# Nanobody mutations against a PIN domain-containing protein

The target is a PIN domain-containing protein from Gammaproteobacteria.

Target sequence: MISIDTNILVRVLTGDDKEQAAKAKRLFLDEHIYITKTVVLETEWVLRYAYAFSAAAIAGAFVKLLGQQNVTVEDTLHVAEATKLLQKGLDFADALHLICSQNHTFVTLDKKLKTKADNAGLETVRLL

Starting nanobody, numbered sequentially rather than by an antibody scheme: EVQLVESGGGLVQPGGSLRLSCAASGRIDSDYNFGWFRQAPGQEREFVALISGILGITDYSDSAKGRFTISRDNAKNTVYLQMNSLKPEDTGVYFCAAFVGTPREPDYWGQGTQVTVSS

In silico complex, binder last:
Amino acid sequence: MISIDTNILVRVLTGDDKEQAAKAKRLFLDEHIYITKTVVLETEWVLRYAYAFSAAAIAGAFVKLLGQQNVTVEDTLHVAEATKLLQKGLDFADALHLICSQNHTFVTLDKKLKTKADNAGLETVRLL
Amino acid sequence: EVQLVESGGGLVQPGGSLRLSCAASGRIDSDYNFGWFRQAPGQEREFVALISGILGITDYSDSAKGRFTISRDNAKNTVYLQMNSLKPEDTGVYFCAAFVGTPREPDYWGQGTQVTVSS
Repeated sequence: MISIDTNILVRVLTGDDKEQAAKAKRLFLDEHIYITKTVVLETEWVLRYAYAFSAAAIAGAFVKLLGQQNVTVEDTLHVAEATKLLQKGLDFADALHLICSQNHTFVTLDKKLKTKADNAGLETVRLL
Repeated sequence: EVQLVESGGGLVQPGGSLRLSCAASGRIDSDYNFGWFRQAPGQEREFVALISGILGITDYSDSAKGRFTISRDNAKNTVYLQMNSLKPEDTGVYFCAAFVGTPREPDYWGQGTQVTVSS
């Protein structure tokens, strides 16, 4: 099992830079792939900011990624739940922070985040 | 020379469906990403849908989301746009596009196929 960085994952998902994408494709198809949750987090930002993909497209990409038999994602259930929250309109970083903090009170200064978390049924969030 | 050939356009009633096809050939191989764009008379060409990467990531314009589905068949080197619940505002010429990387500036364009939604 090998772990891949954000650049490789972005090439797999976008096909950008034809040469690098071809190399990334061969690796991704030939290996058992481990992806850290921080690489998933960084990948979301790159897809949104550099490639202007919609939240729906990014969430769809992550659902397909999580469904690959040769792919293992760190804290896969947390990443899957954060992906569902992204589909519901939460920022992915916020969603991942909240899901990974479910056993604790999550304290924030962000009123919009508190409101979105409450609407999604996350009862562990406190506005400071 | 045109290396993207659209087909499947036509006249349809509001609420109807159409399936557009785009056959790619020559220099446009299966490593390219694809998109659909449309242009109404007197308007700029606007993004409709894209399909990208080996996992087939899809994205849609707000007007297409929920009604249109992009897909591709790599064996046939063909991309499709399934258009459901068509509205008169969907009327226009639909262009297939091929690109590497972002859809900001496609490398190749098809000639287009006319879609008309009218009673």

All structures and binding changes here are computed predictions, unconfirmed by measurement.

## CDR2 and its surroundings

Q: Claim: the L50M/I57L/D59R/R104I mutant and the parent (the best design so far) are predicted to bind about equally. True or false?

A: False; predicted binding is far worse. In the parent's CDR2, Leu50 rests on target Phe53, Ile57 meets target Leu13, Ala57 and Ala61, and Asp59 hydrogen-bonds to target Ser54. The mutant cannot be placed reliably, but arginine plausibly makes a poor substitute for that short hydrogen-bond acceptor.

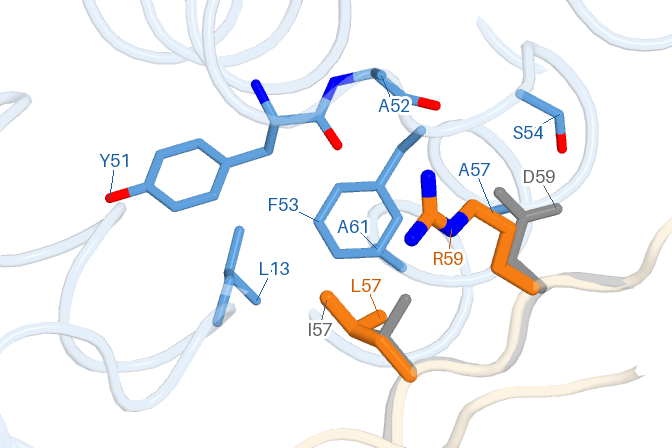
I57L/D59R overlaid on the parent's pose near target Leu13, Phe53 and Ser54, with old side chains gray, new ones orange and target residues blue. Each close-up shows one of several predicted models, with close polar atoms joined by dashes; some don't hold up in repeat predictions, and the text doesn't count them.

Q: Indicate whether L50E/G56Q raises, lowers or preserves predicted binding.

A: It lowers it sharply. Binder Glu50 only grazes target Phe53, whose ring probably prefers leucine to a charge. Binder Gln56 keeps glycine's backbone hydrogen bond to target Lys64, but binder Ser52 loses its bond to target Thr14.

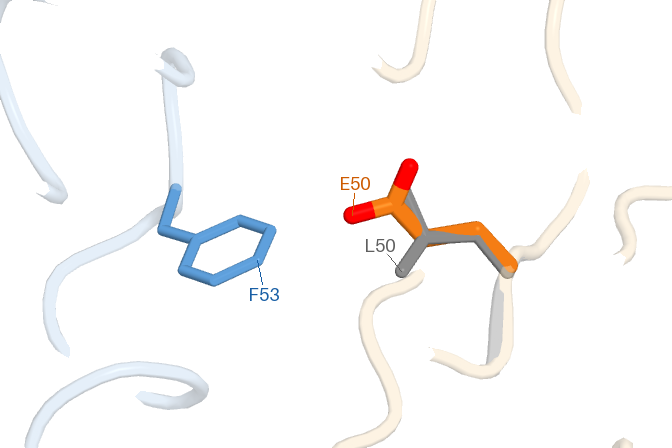
L50E beside target Phe53.

Q: Say whether D31G/Y32K/T58I/D59S raises predicted binding.

A: It doesn't; it lowers it greatly. No dependable pose emerges. Binder Tyr32 and Thr58 are marginal contacts in the parent, so likelier causes are the removal of Asp31 from target Lys18 and of Asp59 from target Ser54.

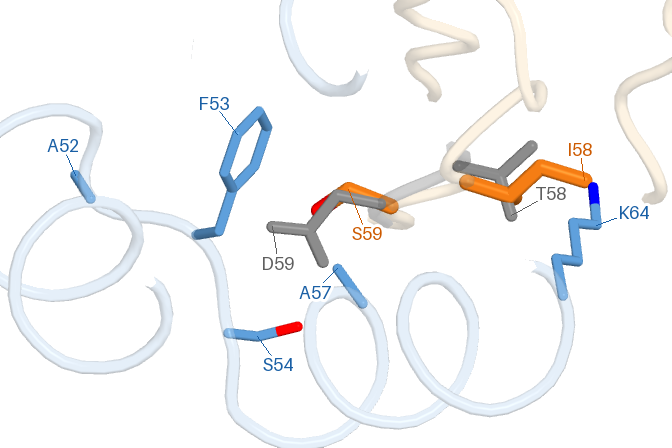
T58I/D59S near target Phe53, Ser54 and Ala57.

Q: Suppose G56S/I57L/T58S/D59N were introduced. What would happen to binding?

A: It would probably weaken greatly. Binder Leu57 adds contact with target Phe53, but Ser56 lacks the backbone bond to target Lys64, and Asn59 leaves target Ser54 for Phe53. Lost hydrogen bonds appear to outweigh the extra packing.

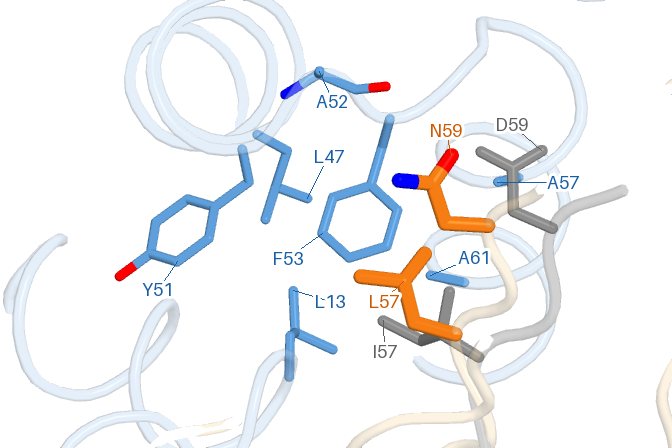
I57L/D59N among target Leu13, Phe53, Ala57 and Ala61.

Q: Claim: L50K/G53R and the parent have about equal predicted binding. True or false?

A: False; the mutant fares far worse, with no trustworthy pose. Binder Gly53 skims target residues Val12 through Gly15, where arginine may not fit. Lysine also replaces the binder's hydrophobic partner for target Phe53 with a charge.

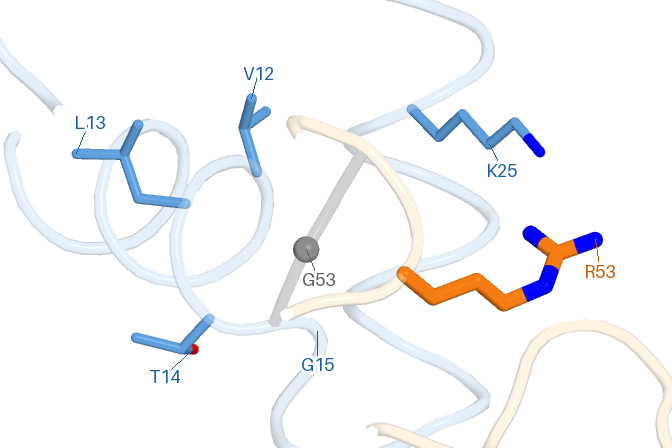
G53R overlaid on the parent's pose beside target Val12 through Gly15 and Lys25.

Q: Does Y32A/I57D/D59P/T102S raise, lower or preserve predicted binding?

A: It lowers it severely, leaving the pose uncertain. Binder Asp57 would bring a charge to nonpolar target Leu13 and Ala61, and Pro59 has no side-chain acceptor for target Ser54. Either could account for the decline.

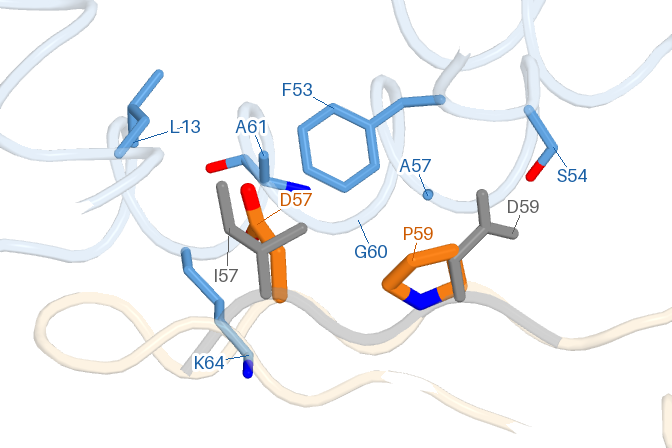
I57D/D59P overlaid on the parent's pose near target Leu13, Ser54 and Ala61.

## The CDR2 tip and CDR3

Q: Say whether G56D/G101F raises predicted binding.

A: It doesn't; it plainly lowers it. Binder Asp56 retains the backbone bond to target Lys64, and CDR3's Phe101 merely brushes target Asp16 and Asp17. Binder Asp59 loses some packing against target Ser54, but these contacts offer no clear explanation.

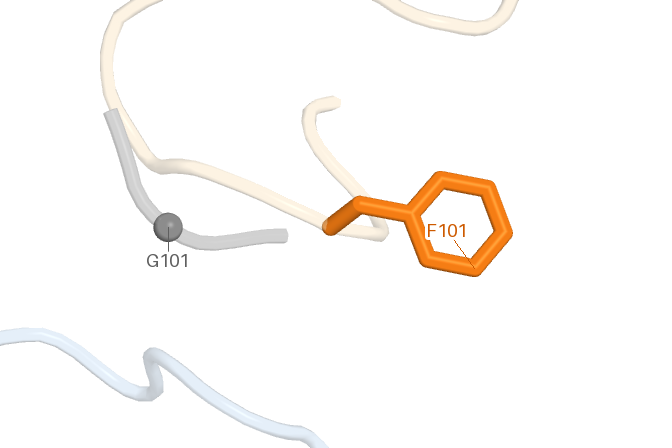
G101F, with the parent overlaid on the mutant's pose and no target residue near enough to draw.

Q: Suppose the binder carried D29P/L55F/D59R/V100I. How would binding change?

A: It would probably be much weaker. The pose is unresolved, so the cause is uncertain. Proline cannot keep binder Asp29's salt bridge to target Lys18, phenylalanine may crowd Leu55's place among target Leu13, Lys64, Leu65 and Gln68, and binder Asp59 is gone again.

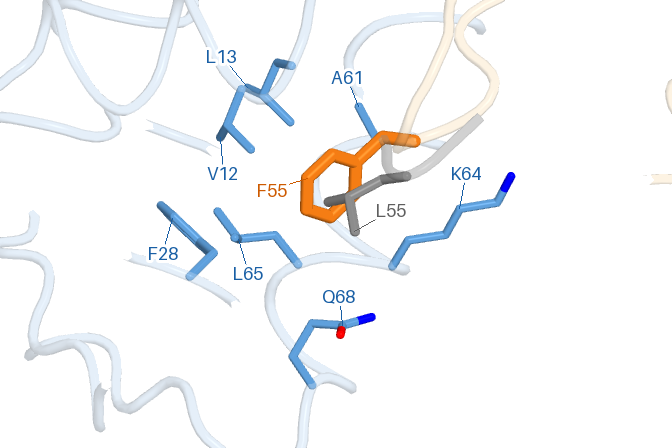
L55F among target Leu13, Lys64, Leu65 and Gln68.

Q: Claim: I54N/I57V and the parent are expected to bind about equally. True or false?

A: False; expected binding is far worse. Binder Asn54 keeps the backbone hydrogen bond to target Val12 but gives up isoleucine's packing against Val12 and Phe28. Binder Val57 trades target Ala57 for Phe53. This patch seems to need more hydrophobic bulk.

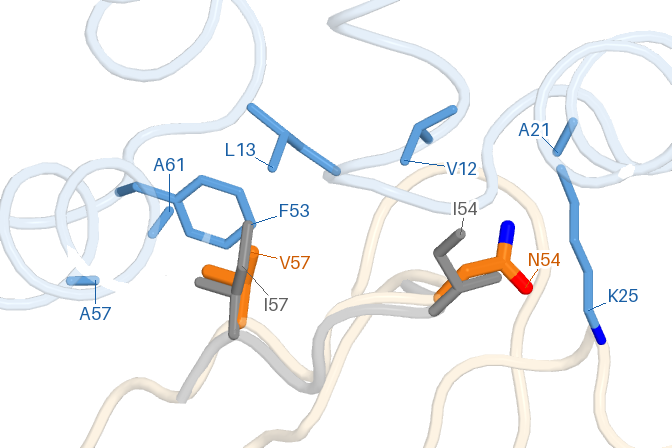
I54N/I57V near target Val12, Leu13, Lys25 and Ala61.

Q: Indicate whether G56L/D59N/G101R/T102A raises, lowers or preserves predicted binding.

A: It lowers it steeply, and no reliable pose is found. Binder Asp59 loses its charge, while Ala102 offers target Tyr51 less surface than threonine. Replacing binder Gly56 and Gly101 together may also strain the loops.

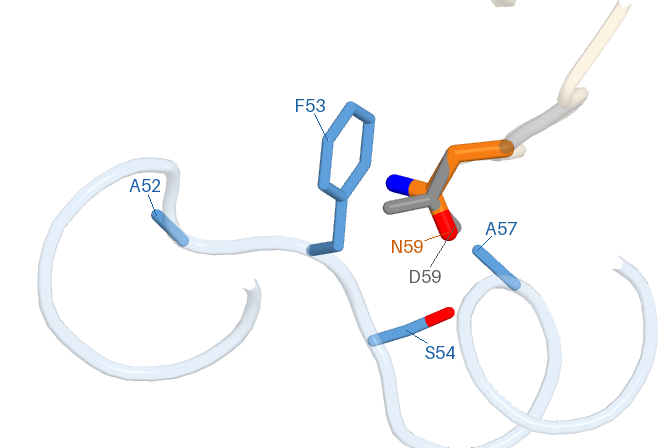
D59N overlaid on the parent's pose near target Phe53, Ser54 and Ala57.

Q: Say whether I54W/V100T raises predicted binding.

A: It does, and this mutant becomes the parent. Binder Trp54 keeps the backbone bond to target Val12, still covers Val12, Lys25 and Phe28, and extends to Leu29. Binder Thr100 lies against target Lys18 as valine does. Broader hydrophobic coverage may explain the gain, despite binder Ser52 losing its bond to target Thr14.

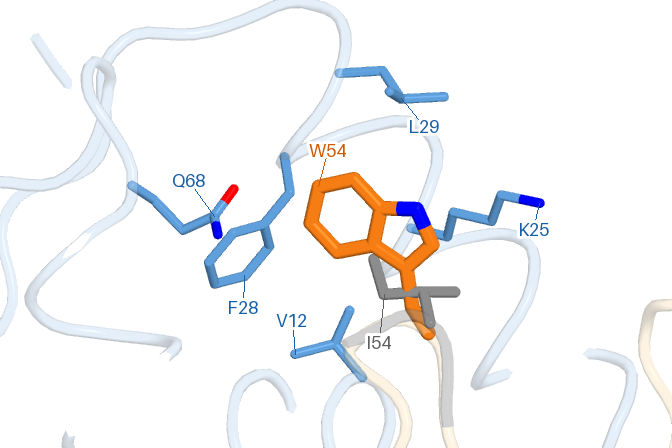
I54W against target Val12, Lys25, Phe28 and Leu29.

## Around target Thr14 and Lys18

Q: Suppose N33K/S52H/D59G/T100I were introduced. What would happen to binding?

A: It would probably fall a long way. The mutant has no settled pose. It removes binder Asn33, which hydrogen-bonds to the backbone of target Thr14, along with Asp59's grip on target Ser54. Histidine may also be too large for binder position 52.

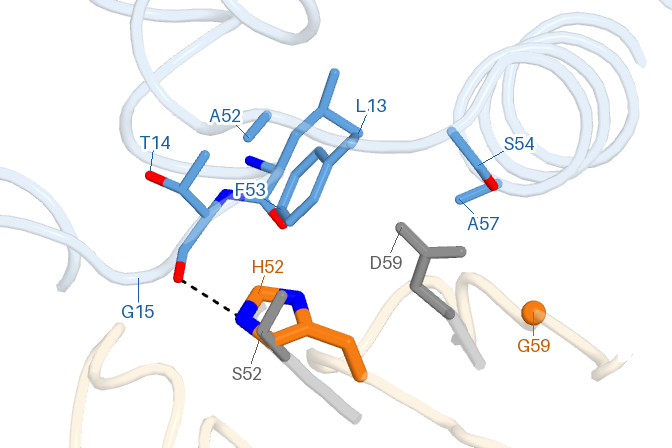
S52H/D59G near target Thr14, Phe53 and Ser54.

Q: Claim: G53N/G101E leaves predicted binding about equal to the parent's. True or false?

A: False; it is far worse, with no credible pose. Asparagine may crowd target Val12 through Gly15, and glutamate replaces a binder glycine beside target Asp16, inviting charge repulsion.

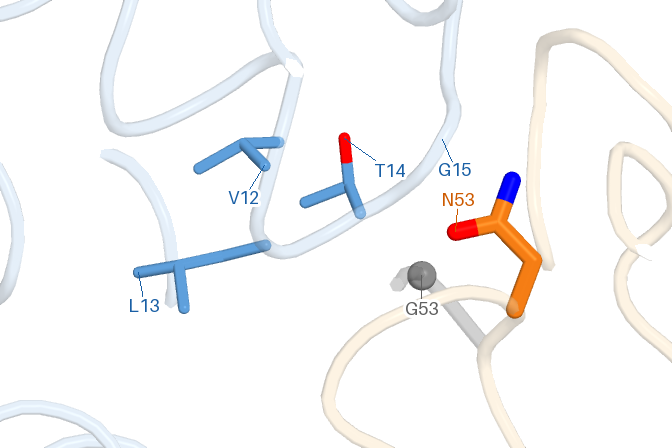
G53N beside target Val12, Leu13, Thr14 and Gly15.

Q: Does W54L/T100F raise, lower or preserve predicted binding?

A: It roughly preserves it, and the parent stays. Binder Leu54 reaches the same target residues as tryptophan, so an aromatic ring seems optional there. Binder Phe100 leans on target Lys18, while CDR1's Asp29, Asp31 and Tyr32 lose hold of that lysine. Gains and losses may cancel.

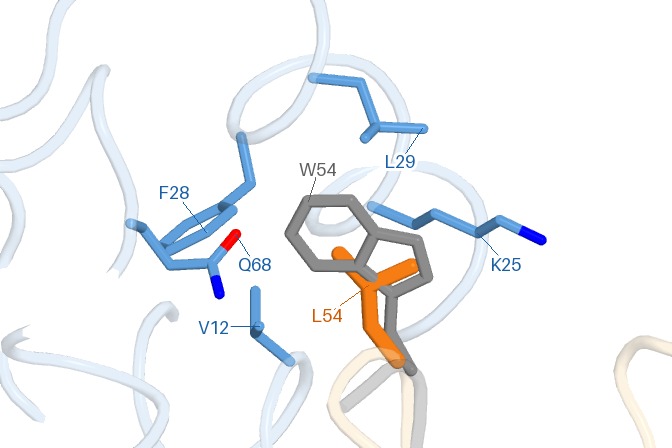
W54L against target Val12, Lys25, Phe28 and Leu29.

Q: Say whether D29P/D31N/S52K/L55Y raises predicted binding.

A: It doesn't; it lowers it drastically, and the pose is undetermined. Binder Asp29 and Asp31 form salt bridges with target Lys18 and Lys25 in the parent, and neither replacement is charged. Binder Lys52 and Tyr55 may also overfill their sites.

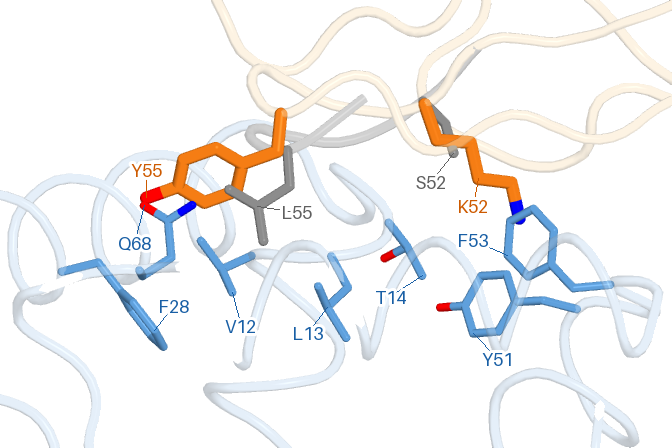
S52K/L55Y overlaid on the parent's pose near target Leu13, Thr14, Phe53 and Gln68.

## The central CDR2 and CDR3 contacts

Q: Suppose I57M/T102H were introduced. How would binding respond?

A: It would likely improve, so both mutations carry forward. Binder Met57 keeps isoleucine's nonpolar partners. Binder His102 stays against target Tyr51 and adds a hydrogen bond to the backbone of target Ala50. Nearby, binder Pro103 settles against target Tyr51 and Phe53, and Thr100 gains a backbone bond to target Lys18. A better-seated CDR3 is a plausible reason, though neither mutation is tested alone.

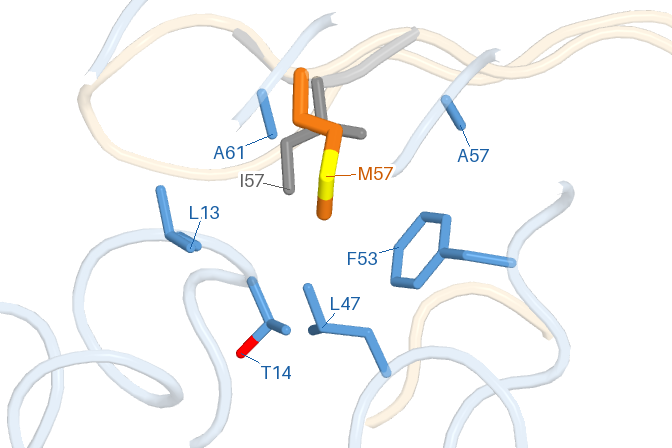
I57M among target Leu13, Phe53, Ala57 and Ala61.

Q: Claim: G53E/G56R and the parent are predicted to bind about equally. True or false?

A: False; predicted binding is far worse. Binder Glu53 gains a salt bridge to target Lys25, and Arg56 keeps the backbone bond to target Lys64. However, binder Trp54 loses its backbone bond to target Val12, and Asp31 slips off target Lys18. A side chain at binder position 53 may displace the loop, which fits the arginine and asparagine mutants too.

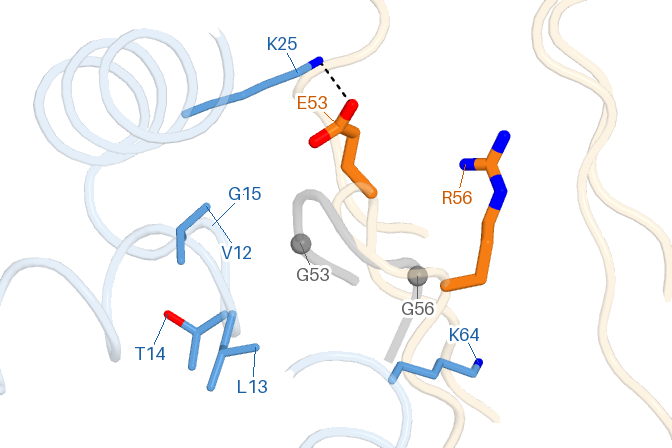
G53E/G56R near target Val12, Lys25 and Lys64.

Q: Indicate whether S52V/G56H/F99Y/T100Y raises, lowers or preserves predicted binding.

A: It raises it, and all four mutations are kept. Binder Val52 fits against target Thr14 and Phe53, which serine only grazes. Binder Tyr100 spreads across target Asp17, Lys18 and Glu19 while retaining the backbone bond, and Trp54 now reaches target Gln68. Binder His56 keeps its backbone bond to target Lys64, and Tyr99 makes no steady contact. The added packing probably helps, but the credit cannot be divided.

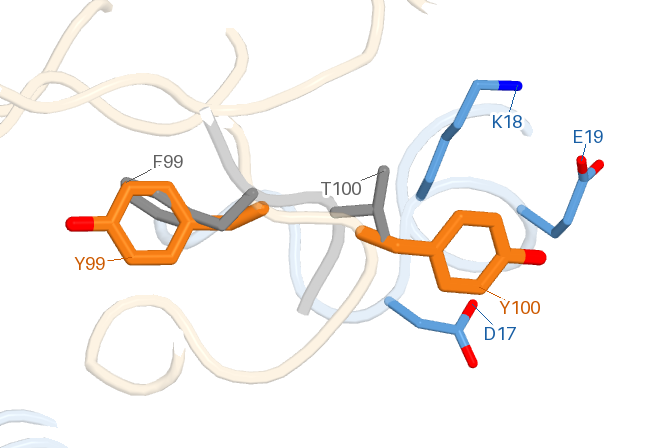
F99Y/T100Y near target Asp17, Lys18 and Glu19.

## What the target asks of a binder

The best design overall carries S52V/I54W/G56H/I57M/F99Y/V100Y/T102H. Its interface is confidently modelled, and its predicted binding is far better than the starting nanobody's.

Its sequence: EVQLVESGGGLVQPGGSLRLSCAASGRIDSDYNFGWFRQAPGQEREFVALIVGWLHMTDYSDSAKGRFTISRDNAKNTVYLQMNSLKPEDTGVYFCAAYYGHPREPDYWGQGTQVTVSS

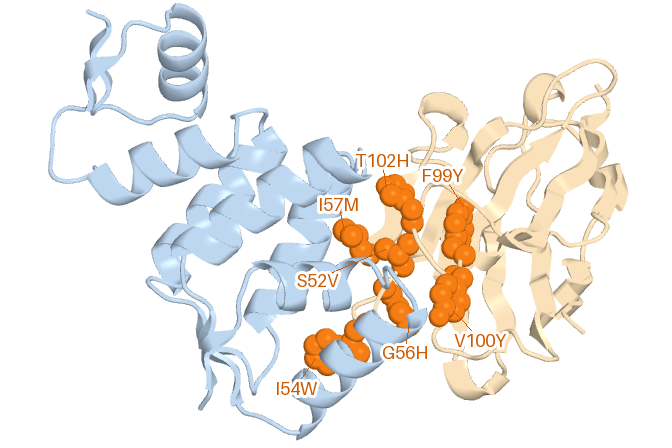
The final complex, with the target pale blue, the binder pale orange and side chains that differ from the start as orange spheres.

The predictions favor a hydrophobic CDR2: Leu50 and compact Val52 against target Phe53, tryptophan or leucine at binder position 54 over target Val12, Phe28 and Leu29, and Leu55 and Met57 around target Leu13. Binder position 56 bonds through its backbone, and its side-chain preference is unclear.

Around this core they favor binder Asp29 and Asp31 for target Lys18 and Lys25, Asn33 for the backbone of target Thr14, and Asp59 for target Ser54. In CDR3, they favor Tyr100 across target Asp17 through Glu19, with His102 and Pro103 at target Tyr51.

They disfavor replacing binder Gly53, Asp59 or Gly101, putting charged or polar side chains at binder positions 50, 54 or 57, and adding much bulk at 52 or 55. Every mutant combines several mutations, so each single-position preference remains an inference.